# Nanobody mutations against an ABM domain-containing protein

Target, an ABM domain-containing protein from Candidatus Marinimicrobia: MIESIDEYVIKPEYRARFELTFGPGGAWDHMFSRCEGYRGTTVLRDTETPERFLVVNLWDSVEHRDKALKKHEEALSHVRTDLNAWTESEMYQGVFTVLVKAIVRPRHFGRQSSKERRY

Starting nanobody (VHH), numbered sequentially along the chain: QVQLVESGGGLVQAGGSLRLSCAASGITVSDASMAWYRQDPGKQRALVARIFFLGTIKYDDSVKGRFTISRDNAKNTVHLQMNSLKPEDTAVYYCNAYSIETNEHYWGQGTQVTVSS

Co-folded model of the target and the binder:
Amino acid sequence: MIESIDEYVIKPEYRARFELTFGPGGAWDHMFSRCEGYRGTTVLRDTETPERFLVVNLWDSVEHRDKALKKHEEALSHVRTDLNAWTESEMYQGVFTVLVKAIVRPRHFGRQSSKERRY
Amino acid sequence: QVQLVESGGGLVQAGGSLRLSCAASGITVSDASMAWYRQDPGKQRALVARIFFLGTIKYDDSVKGRFTISRDNAKNTVHLQMNSLKPEDTAVYYCNAYSIETNEHYWGQGTQVTVSS
């Protein structure tokens, strides 16, 4: 399983549109949601630098990612034309192997007293 | 099925104006990359103007400042306002839609624009 990470610095007037592009029903979702090996997209905003974003795409493998990018290369070029018009800068961060993903499960709220819930 | 229907072509004198319209059905123009192309006899279609998925607009250099592409999302139409027309603007003009959902291009039947000197 791999993650690709792309950094963007987005002009203030386009930040909401940027977020929608990668959300459900957005252009990115339309391209990749049905592609084999695509697992999702997470958009992160820097807590100290609100103009800076990371777009994280999760894939089963580099091979799945490369196949999907080639299949949608024209659509991707159109979406990138829009994104480039909204971006002050773009810095590619890289492609990474996922080694560990630790998850903290929430407690059950309706059964607090003397009992714990198994997850 | 996707259908694109162009209108607004015709004969006009040099310096005049025309407004082309493209009515779409089976596709939402706000979700597509919409364009106008032109075709001269014996040549391939050439891009005149495009409005991209998220609203960025690009023009061929020969029409910048004279032509304006726009979308009317409420009417599901795309327009090409053609001002300061020249005889060299004479061509068949085609509406094009590129769908992100189908990864396909759709074409209208074309409308003739003729600019007389």

All structures were computed, so every effect on binding is a prediction and not a measurement.

## Asn103Glu

The Asn103Glu mutant ranked about the same as the starting nanobody, which remained the parent. In CDR3, Asn103 had hydrogen-bonded to the backbone of target Lys71. Glutamate instead bonded to target His72 and lay against His72 and Ala75. Packing elsewhere shifted, with losses that included binder Leu54 against target Thr21, so the changes may have cancelled out.

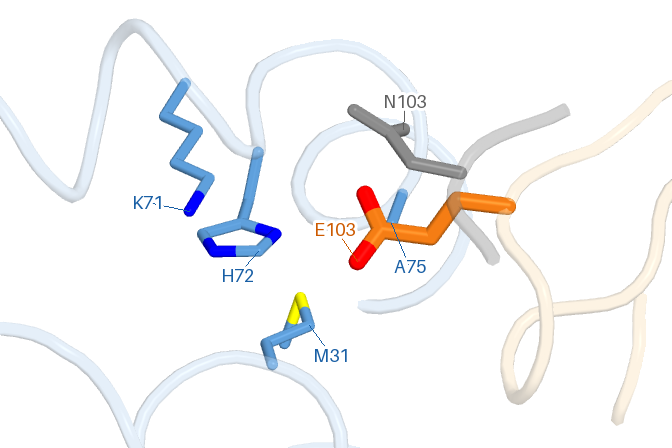
Asn103Glu, with the old side chain in gray, the new one in orange, and target Met31, Lys71, His72 and Ala75 in blue. The close-ups each come from a single predicted structure, whose polar contacts are dashed; only those that persist from model to model count as bonds in the text.

## Phe52Tyr, Tyr98Phe and Asn103Glu

Together, Phe52Tyr, Tyr98Phe and Asn103Glu were predicted to boost binding, and this mutant became the parent. Tyr52 in CDR2 kept the old ring's contacts with target His78 and Thr81. Phe98 in CDR3 gave up a hydrogen bond to the backbone of target Ala75 but still covered Glu74, Ala75 and His78, while binder Glu103 again bonded to target His72. Since Asn103Glu alone had been neutral, the gain probably involved the ring changes, but neither was isolated and the contacts did not explain it.

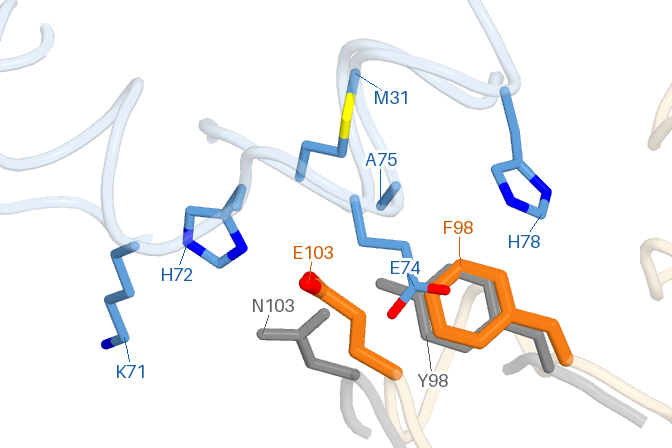
Tyr98Phe and Asn103Glu beside target Lys71, His72, Glu74, Ala75 and His78.

## Glu103Lys

The predicted effect of Glu103Lys was strongly negative. Lysine still touched target His72 but lost the hydrogen bond to it and the contact with Ala75. A positive charge may also have been unwelcome near target Lys71, where both neutral asparagine and acidic glutamate had been accepted.

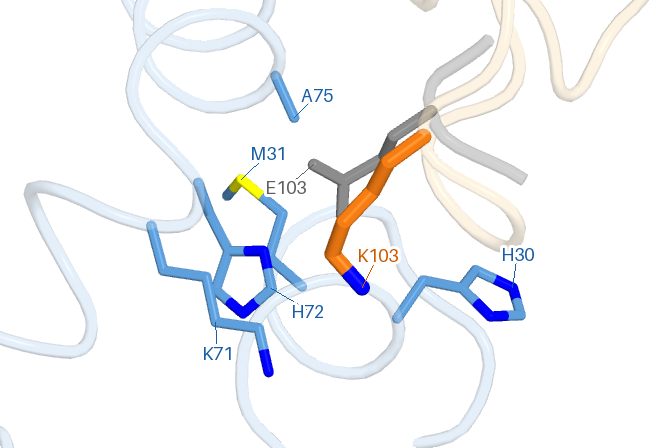
Glu103Lys with target His30, Met31, Lys71, His72 and Ala75.

## Ser33Asn

Ser33Asn ranked far worse than the parent, and the mutant could not be placed reliably on the target. Ser33 in CDR1 had sat against target His78 and hydrogen-bonded to it. Several other binder side chains surrounded that histidine, so there may have been little room for a larger polar group.

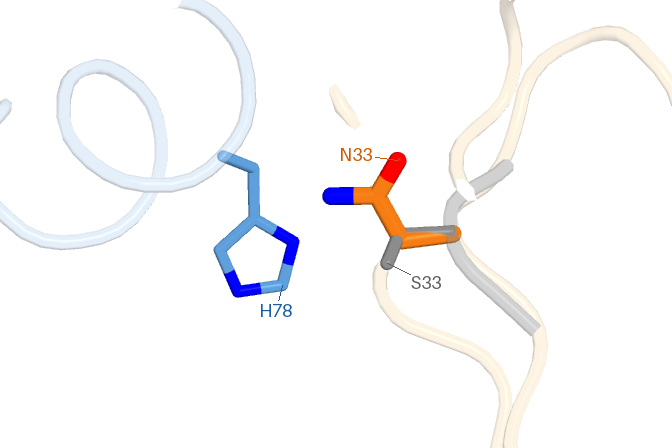
Ser33Asn overlaid on the parent's pose, beside target His78.

## Phe98Trp

Phe98Trp was predicted to diminish binding. Tryptophan kept phenylalanine's packing against target Glu74, Ala75 and His78 and even added a hydrogen bond to Glu74, so the contacts alone did not account for the decline. The larger ring may have fitted the helix surface less comfortably.

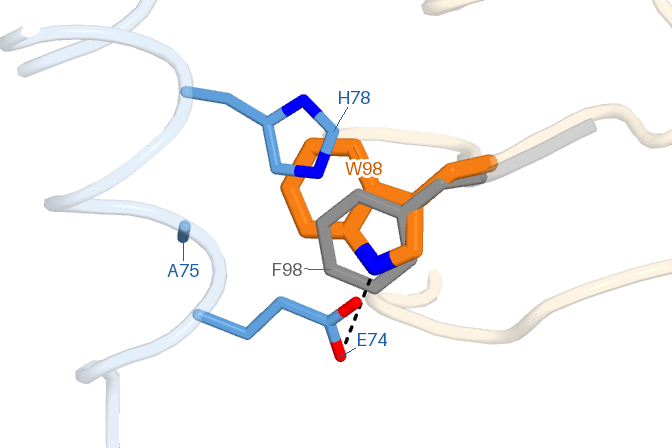
Phe98Trp against target Glu74, Ala75 and His78.

## Phe98Leu

With Phe98Leu, the nanobody ranked far worse. No dependable binding pose emerged, whereas the parent's ring had spanned target Glu74, Ala75 and His78. Leucine is hydrophobic but smaller and branched, which suggested that this patch needed a flat aromatic face.

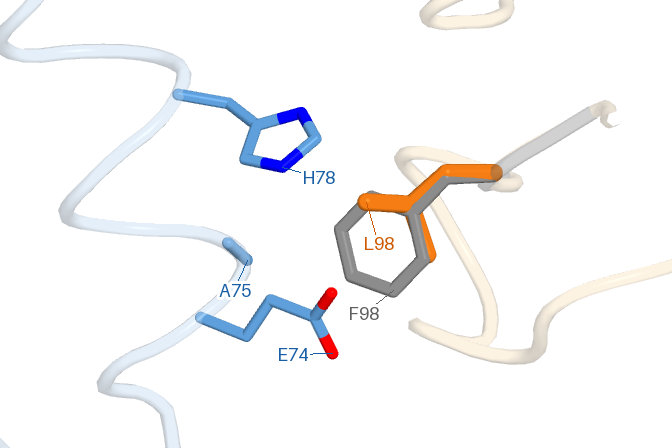
Phe98Leu overlaid on the parent's pose, with target Glu74, Ala75 and His78.

## Leu54Tyr

Leu54Tyr had a positive predicted effect and was carried forward. In CDR2, leucine had rested on target Asp82 and Trp86, with its backbone hydrogen-bonded to Asp82. Tyrosine preserved these contacts, reached target Thr21 and Ala27, and hydrogen-bonded to the Ala27 backbone. Its own backbone also bonded to target Arg17. A long ring with a polar tip apparently suited a site that offered both packing surface and an accessible backbone group.

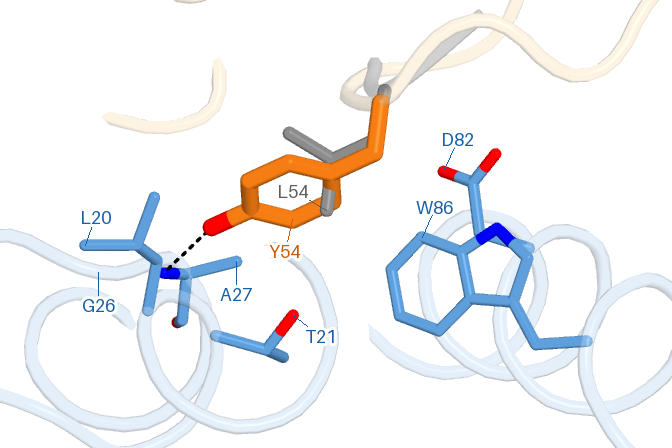
Leu54Tyr among target Leu20, Thr21, Gly26, Ala27, Asp82 and Trp86.

## Thr56Ser

Against the new parent, Thr56Ser ranked far worse, and its placement on the target was uncertain. Thr56 in CDR2 had hydrogen-bonded to target Asp82 through both backbone and side chain while touching Asp82 and Ala85. Serine retains the hydroxyl, so the missing methyl group may have supplied packing or held that hydroxyl in position.

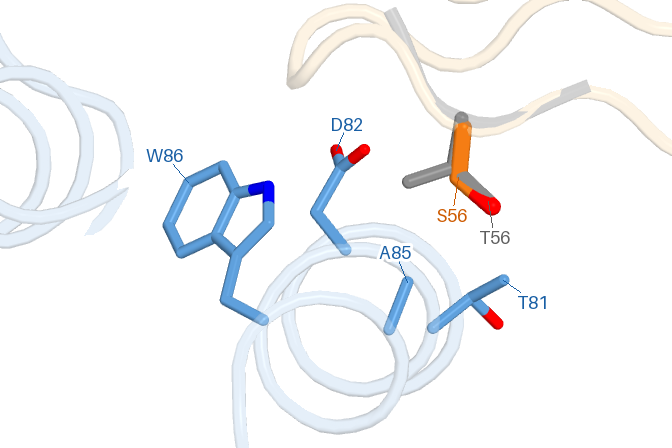
Thr56Ser superimposed on the parent's pose, with target Thr81, Asp82, Ala85 and Trp86.

## Thr56Ile

Thr56Ile was predicted to diminish binding sharply and gave no trustworthy complex. Isoleucine keeps threonine's branched shape but lacks the hydroxyl that had bonded to target Asp82. Taken with the serine mutant, this suggested that the position needed both features.

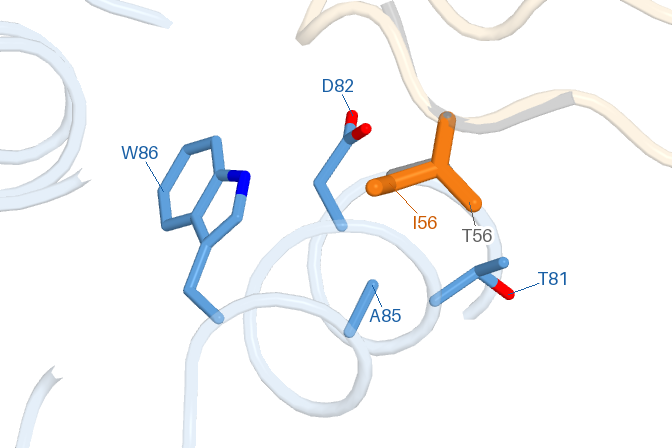
Thr56Ile superimposed on the parent's pose, with target Thr81, Asp82, Ala85 and Trp86.

## Ser33Gln, Tyr54Pro and Phe98His

The combination of Ser33Gln, Tyr54Pro and Phe98His ranked far worse, leaving the binding pose unresolved. Proline has neither tyrosine's reach nor a backbone NH to donate to target Asp82. Glutamine could have crowded target His78, and histidine put a smaller, more polar ring in place of binder Phe98. Any of these could have contributed.

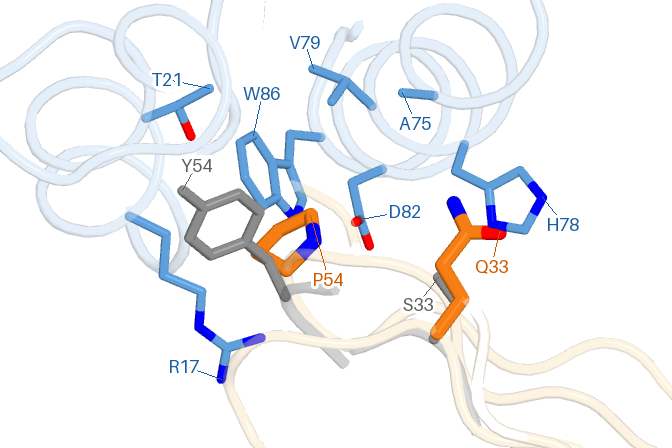
Tyr54Pro and Ser33Gln on the parent's pose, with target Arg17, Thr21, His78, Asp82 and Trp86.

## Tyr52Trp

For Tyr52Trp, the predicted effect was large and negative. Tyrosine had fitted against target His78 and Thr81, as had phenylalanine before it, but the tryptophan mutant found no convincing pose. Its fused rings were possibly too bulky for that space.

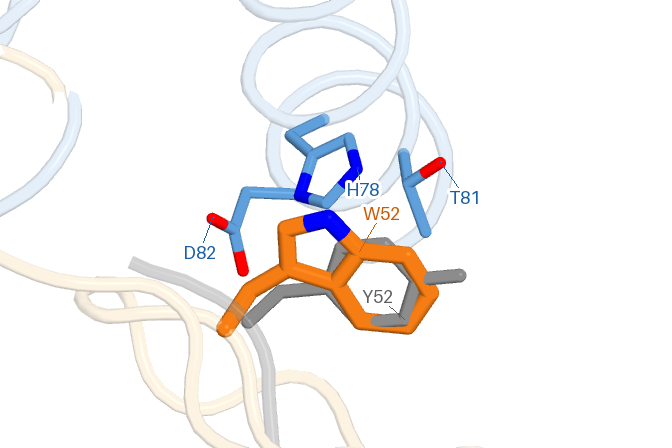
Tyr52Trp overlaid on the parent's pose, near target His78, Thr81 and Asp82.

## Ser33Asn, Tyr54Leu and Glu101Ala

The mutant carrying Ser33Asn, Tyr54Leu and Glu101Ala ranked far worse. Here Asn33 did keep the hydrogen bond to target His78, and Ala101 in CDR3 met target His30, which glutamate had only grazed. Leu54, however, lost tyrosine's contacts with target Ala27. Among other shifts, binder Phe53 moved from target His78 to Ala27 and lost its backbone bond to Asp82. Earlier single mutants had favored serine at 33 and tyrosine at 54, making those two changes the likelier causes.

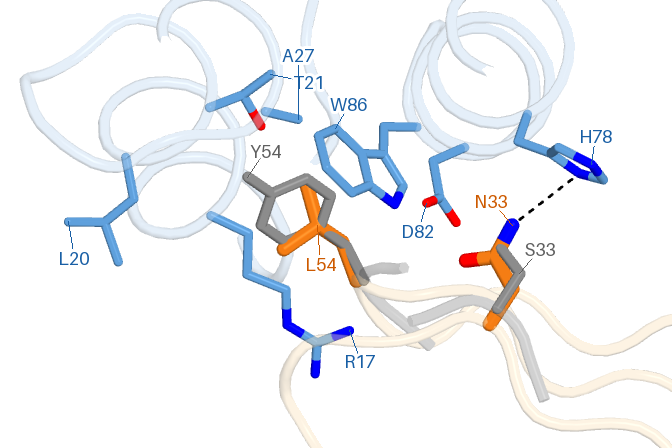
Tyr54Leu and Ser33Asn with target Arg17, Thr21, Ala27, His78, Asp82 and Trp86.

## Arg50Leu

Arg50Leu was predicted to diminish binding greatly, and the complex could not be modelled with confidence. Arg50 in CDR2 had leaned on target His78 without hydrogen-bonding to the target. Leucine may have been too short to replace it, although that contact alone hardly explained so large a drop.

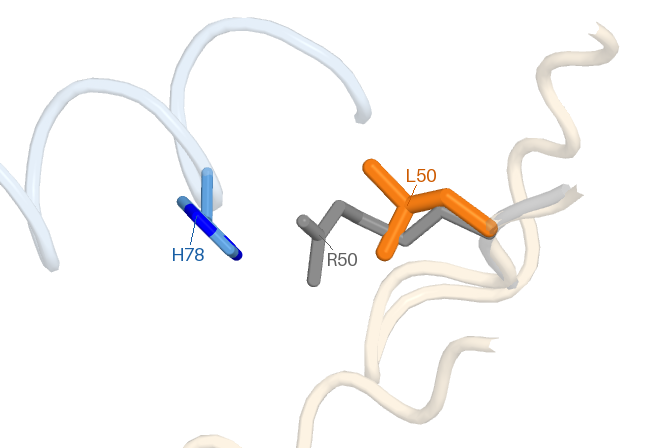
Arg50Leu superimposed on the parent's pose, beside target His78.

## Phe98Met, Glu101Asp and Glu103Met

Changing CDR3 with Phe98Met, Glu101Asp and Glu103Met had a strongly negative predicted effect and yielded no reliable pose. The mutations removed the ring that had covered target Glu74, Ala75 and His78, shortened the acid near His30, and took away the carboxylate bonded to His72. Losing the ring was a plausible cause given Phe98Leu, but the effects could not be separated.

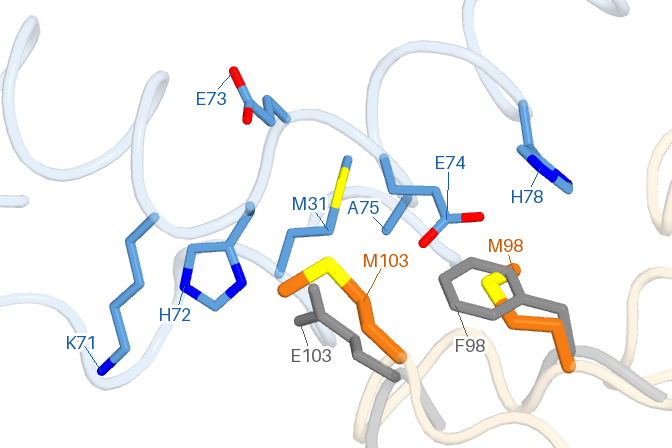
Glu103Met and Phe98Met on the parent's pose, with target Lys71, His72, Glu74, Ala75 and His78.

## Glu103Lys in the Tyr54 parent

Repeated in the parent carrying Tyr54, Glu103Lys again ranked far worse. This time even the nanobody's position on the target was in doubt. The added CDR2 contacts apparently could not compensate for a charge reversal beside target Lys71 and His72.

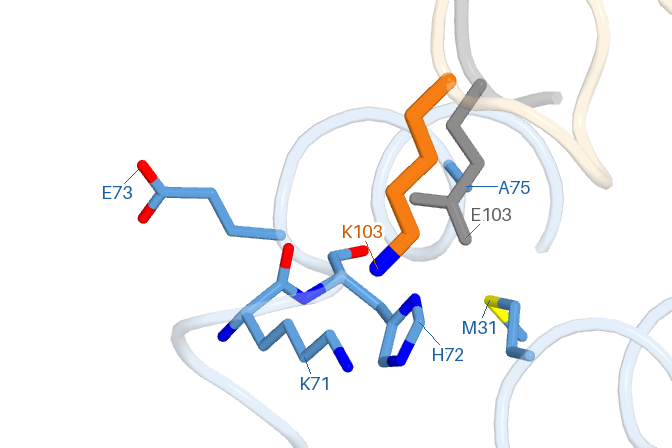
Glu103Lys overlaid on the parent's pose, with target Met31, Lys71, His72, Glu73 and Ala75.

## Phe53Ser

Phe53Ser was predicted to diminish binding severely. This CDR2 phenylalanine had packed against target His78 and Val79, with its backbone hydrogen-bonded to Asp82. Serine lost all of that and merely brushed Asp82. The ring probably both buried nonpolar surface and steadied the loop for its backbone bond.

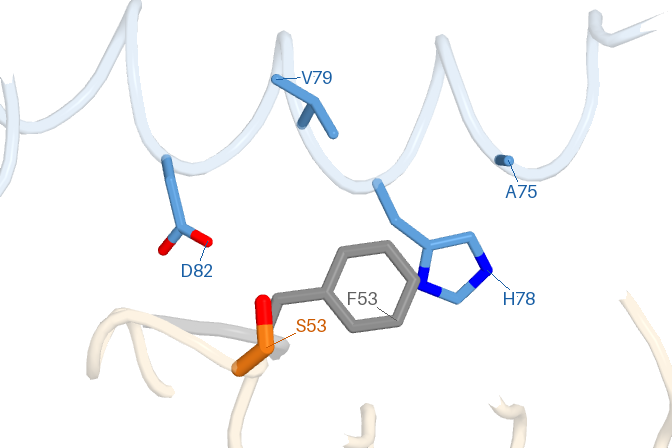
Phe53Ser with target Ala75, His78, Val79 and Asp82.

## Glu101Leu

Glu101Leu ranked better, and the mutant became the parent. Glutamate had made only glancing contact with target His30, whereas leucine settled against it, with no other contacts changing. A nonpolar side chain probably suited the histidine ring better than a carboxylate that formed no hydrogen bond to the target.

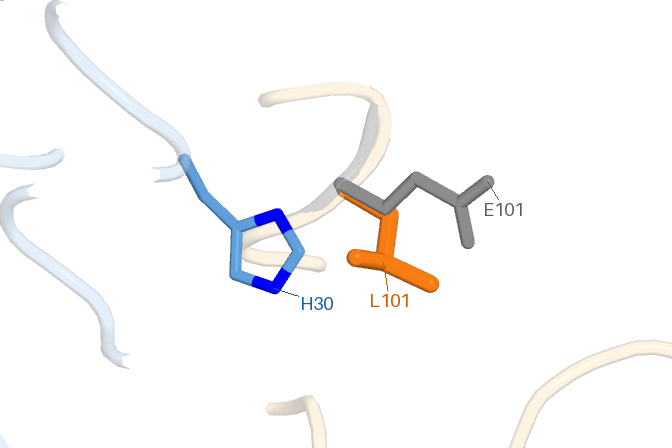
Glu101Leu beside target His30.

## Lys58Leu

The predicted effect of Lys58Leu was neutral, so the parent kept its lysine. Lys58 in CDR2 had touched target Thr81, while leucine made no lasting contact with the target. That interaction therefore seemed to contribute little.

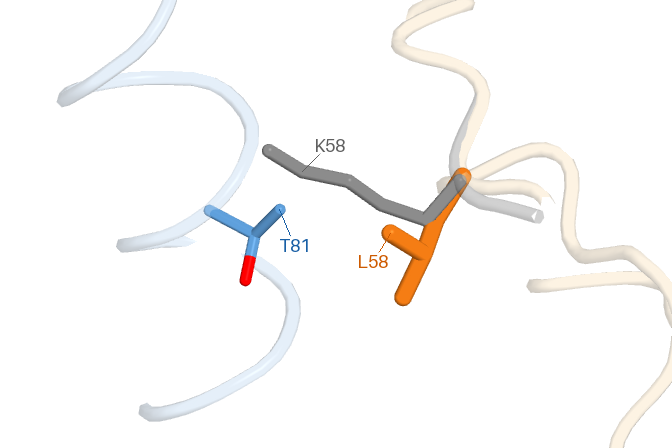
Lys58Leu near target Thr81.

## Tyr52Ala, Phe53Tyr and Thr56Gly

Combining Tyr52Ala, Phe53Tyr and Thr56Gly produced a mutant that ranked far worse. Tyr53 preserved phenylalanine's contacts, but Ala52 no longer reached target His78, and Gly56 retained only the backbone bond to target Asp82. Binder Arg50 gained hydrogen bonds to target His78 and Thr81 without rescuing the mutant. The two truncations were the likelier causes, though neither was tested alone.

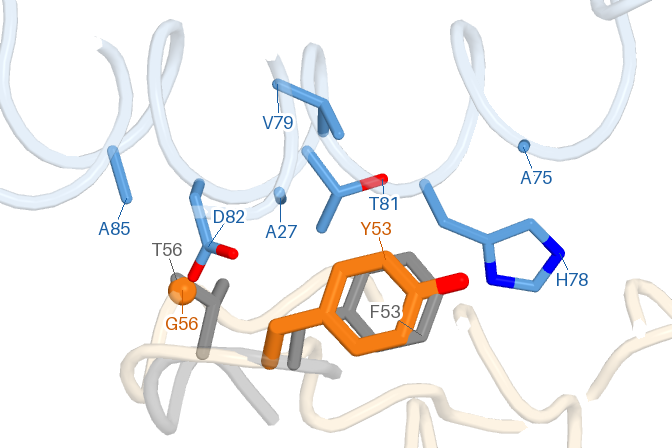
Phe53Tyr and Thr56Gly with target Ala27, His78, Val79, Thr81, Asp82 and Ala85.

## Phe52Tyr, Leu54Tyr, Tyr98Phe, Glu101Leu and Asn103Glu together

The best design overall carried these five mutations: QVQLVESGGGLVQAGGSLRLSCAASGITVSDASMAWYRQDPGKQRALVARIYFYGTIKYDDSVKGRFTISRDNAKNTVHLQMNSLKPEDTAVYYCNAFSILTEEHYWGQGTQVTVSS

It ranked far better than the starting nanobody, and its interface, on a mostly helical face of the target, was predicted with confidence.

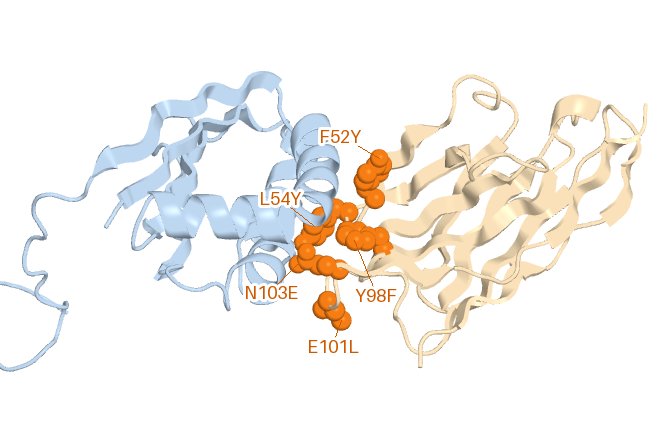
The whole final complex, with the target in pale blue, the binder in pale orange and the side chains that differ from the start as orange spheres.

## What the predictions favored

The predictions favored a binder built around target His78 and Asp82. His78 was enclosed by the binder's small, hydrogen-bonding Ser33, its long Arg50, and single aromatic rings at positions 52, 53 and 98. Asp82 was held by the binder backbone at 53, 54 and 56 and by the Thr56 side chain, whose hydroxyl and methyl both appeared necessary.

Around this core, the preferred binder residues were tyrosine at 54, reaching target Thr21 and Ala27, and leucine at 101, against target His30. Binder position 103 accepted glutamate or asparagine, and 58 tolerated leucine. Binder Ile100 packed against target Ala27 and His30, and binder His105 bonded to target Glu74, but neither was varied.

The binder changes to avoid were a larger residue at 33, leucine at 50, tryptophan at 52 or 98, loss of the ring at 53 or 98, serine or isoleucine at 56, and lysine at 103. Extra hydrogen bonds did not reliably improve predicted binding, and side-chain size and shape around target His78 appeared to matter more.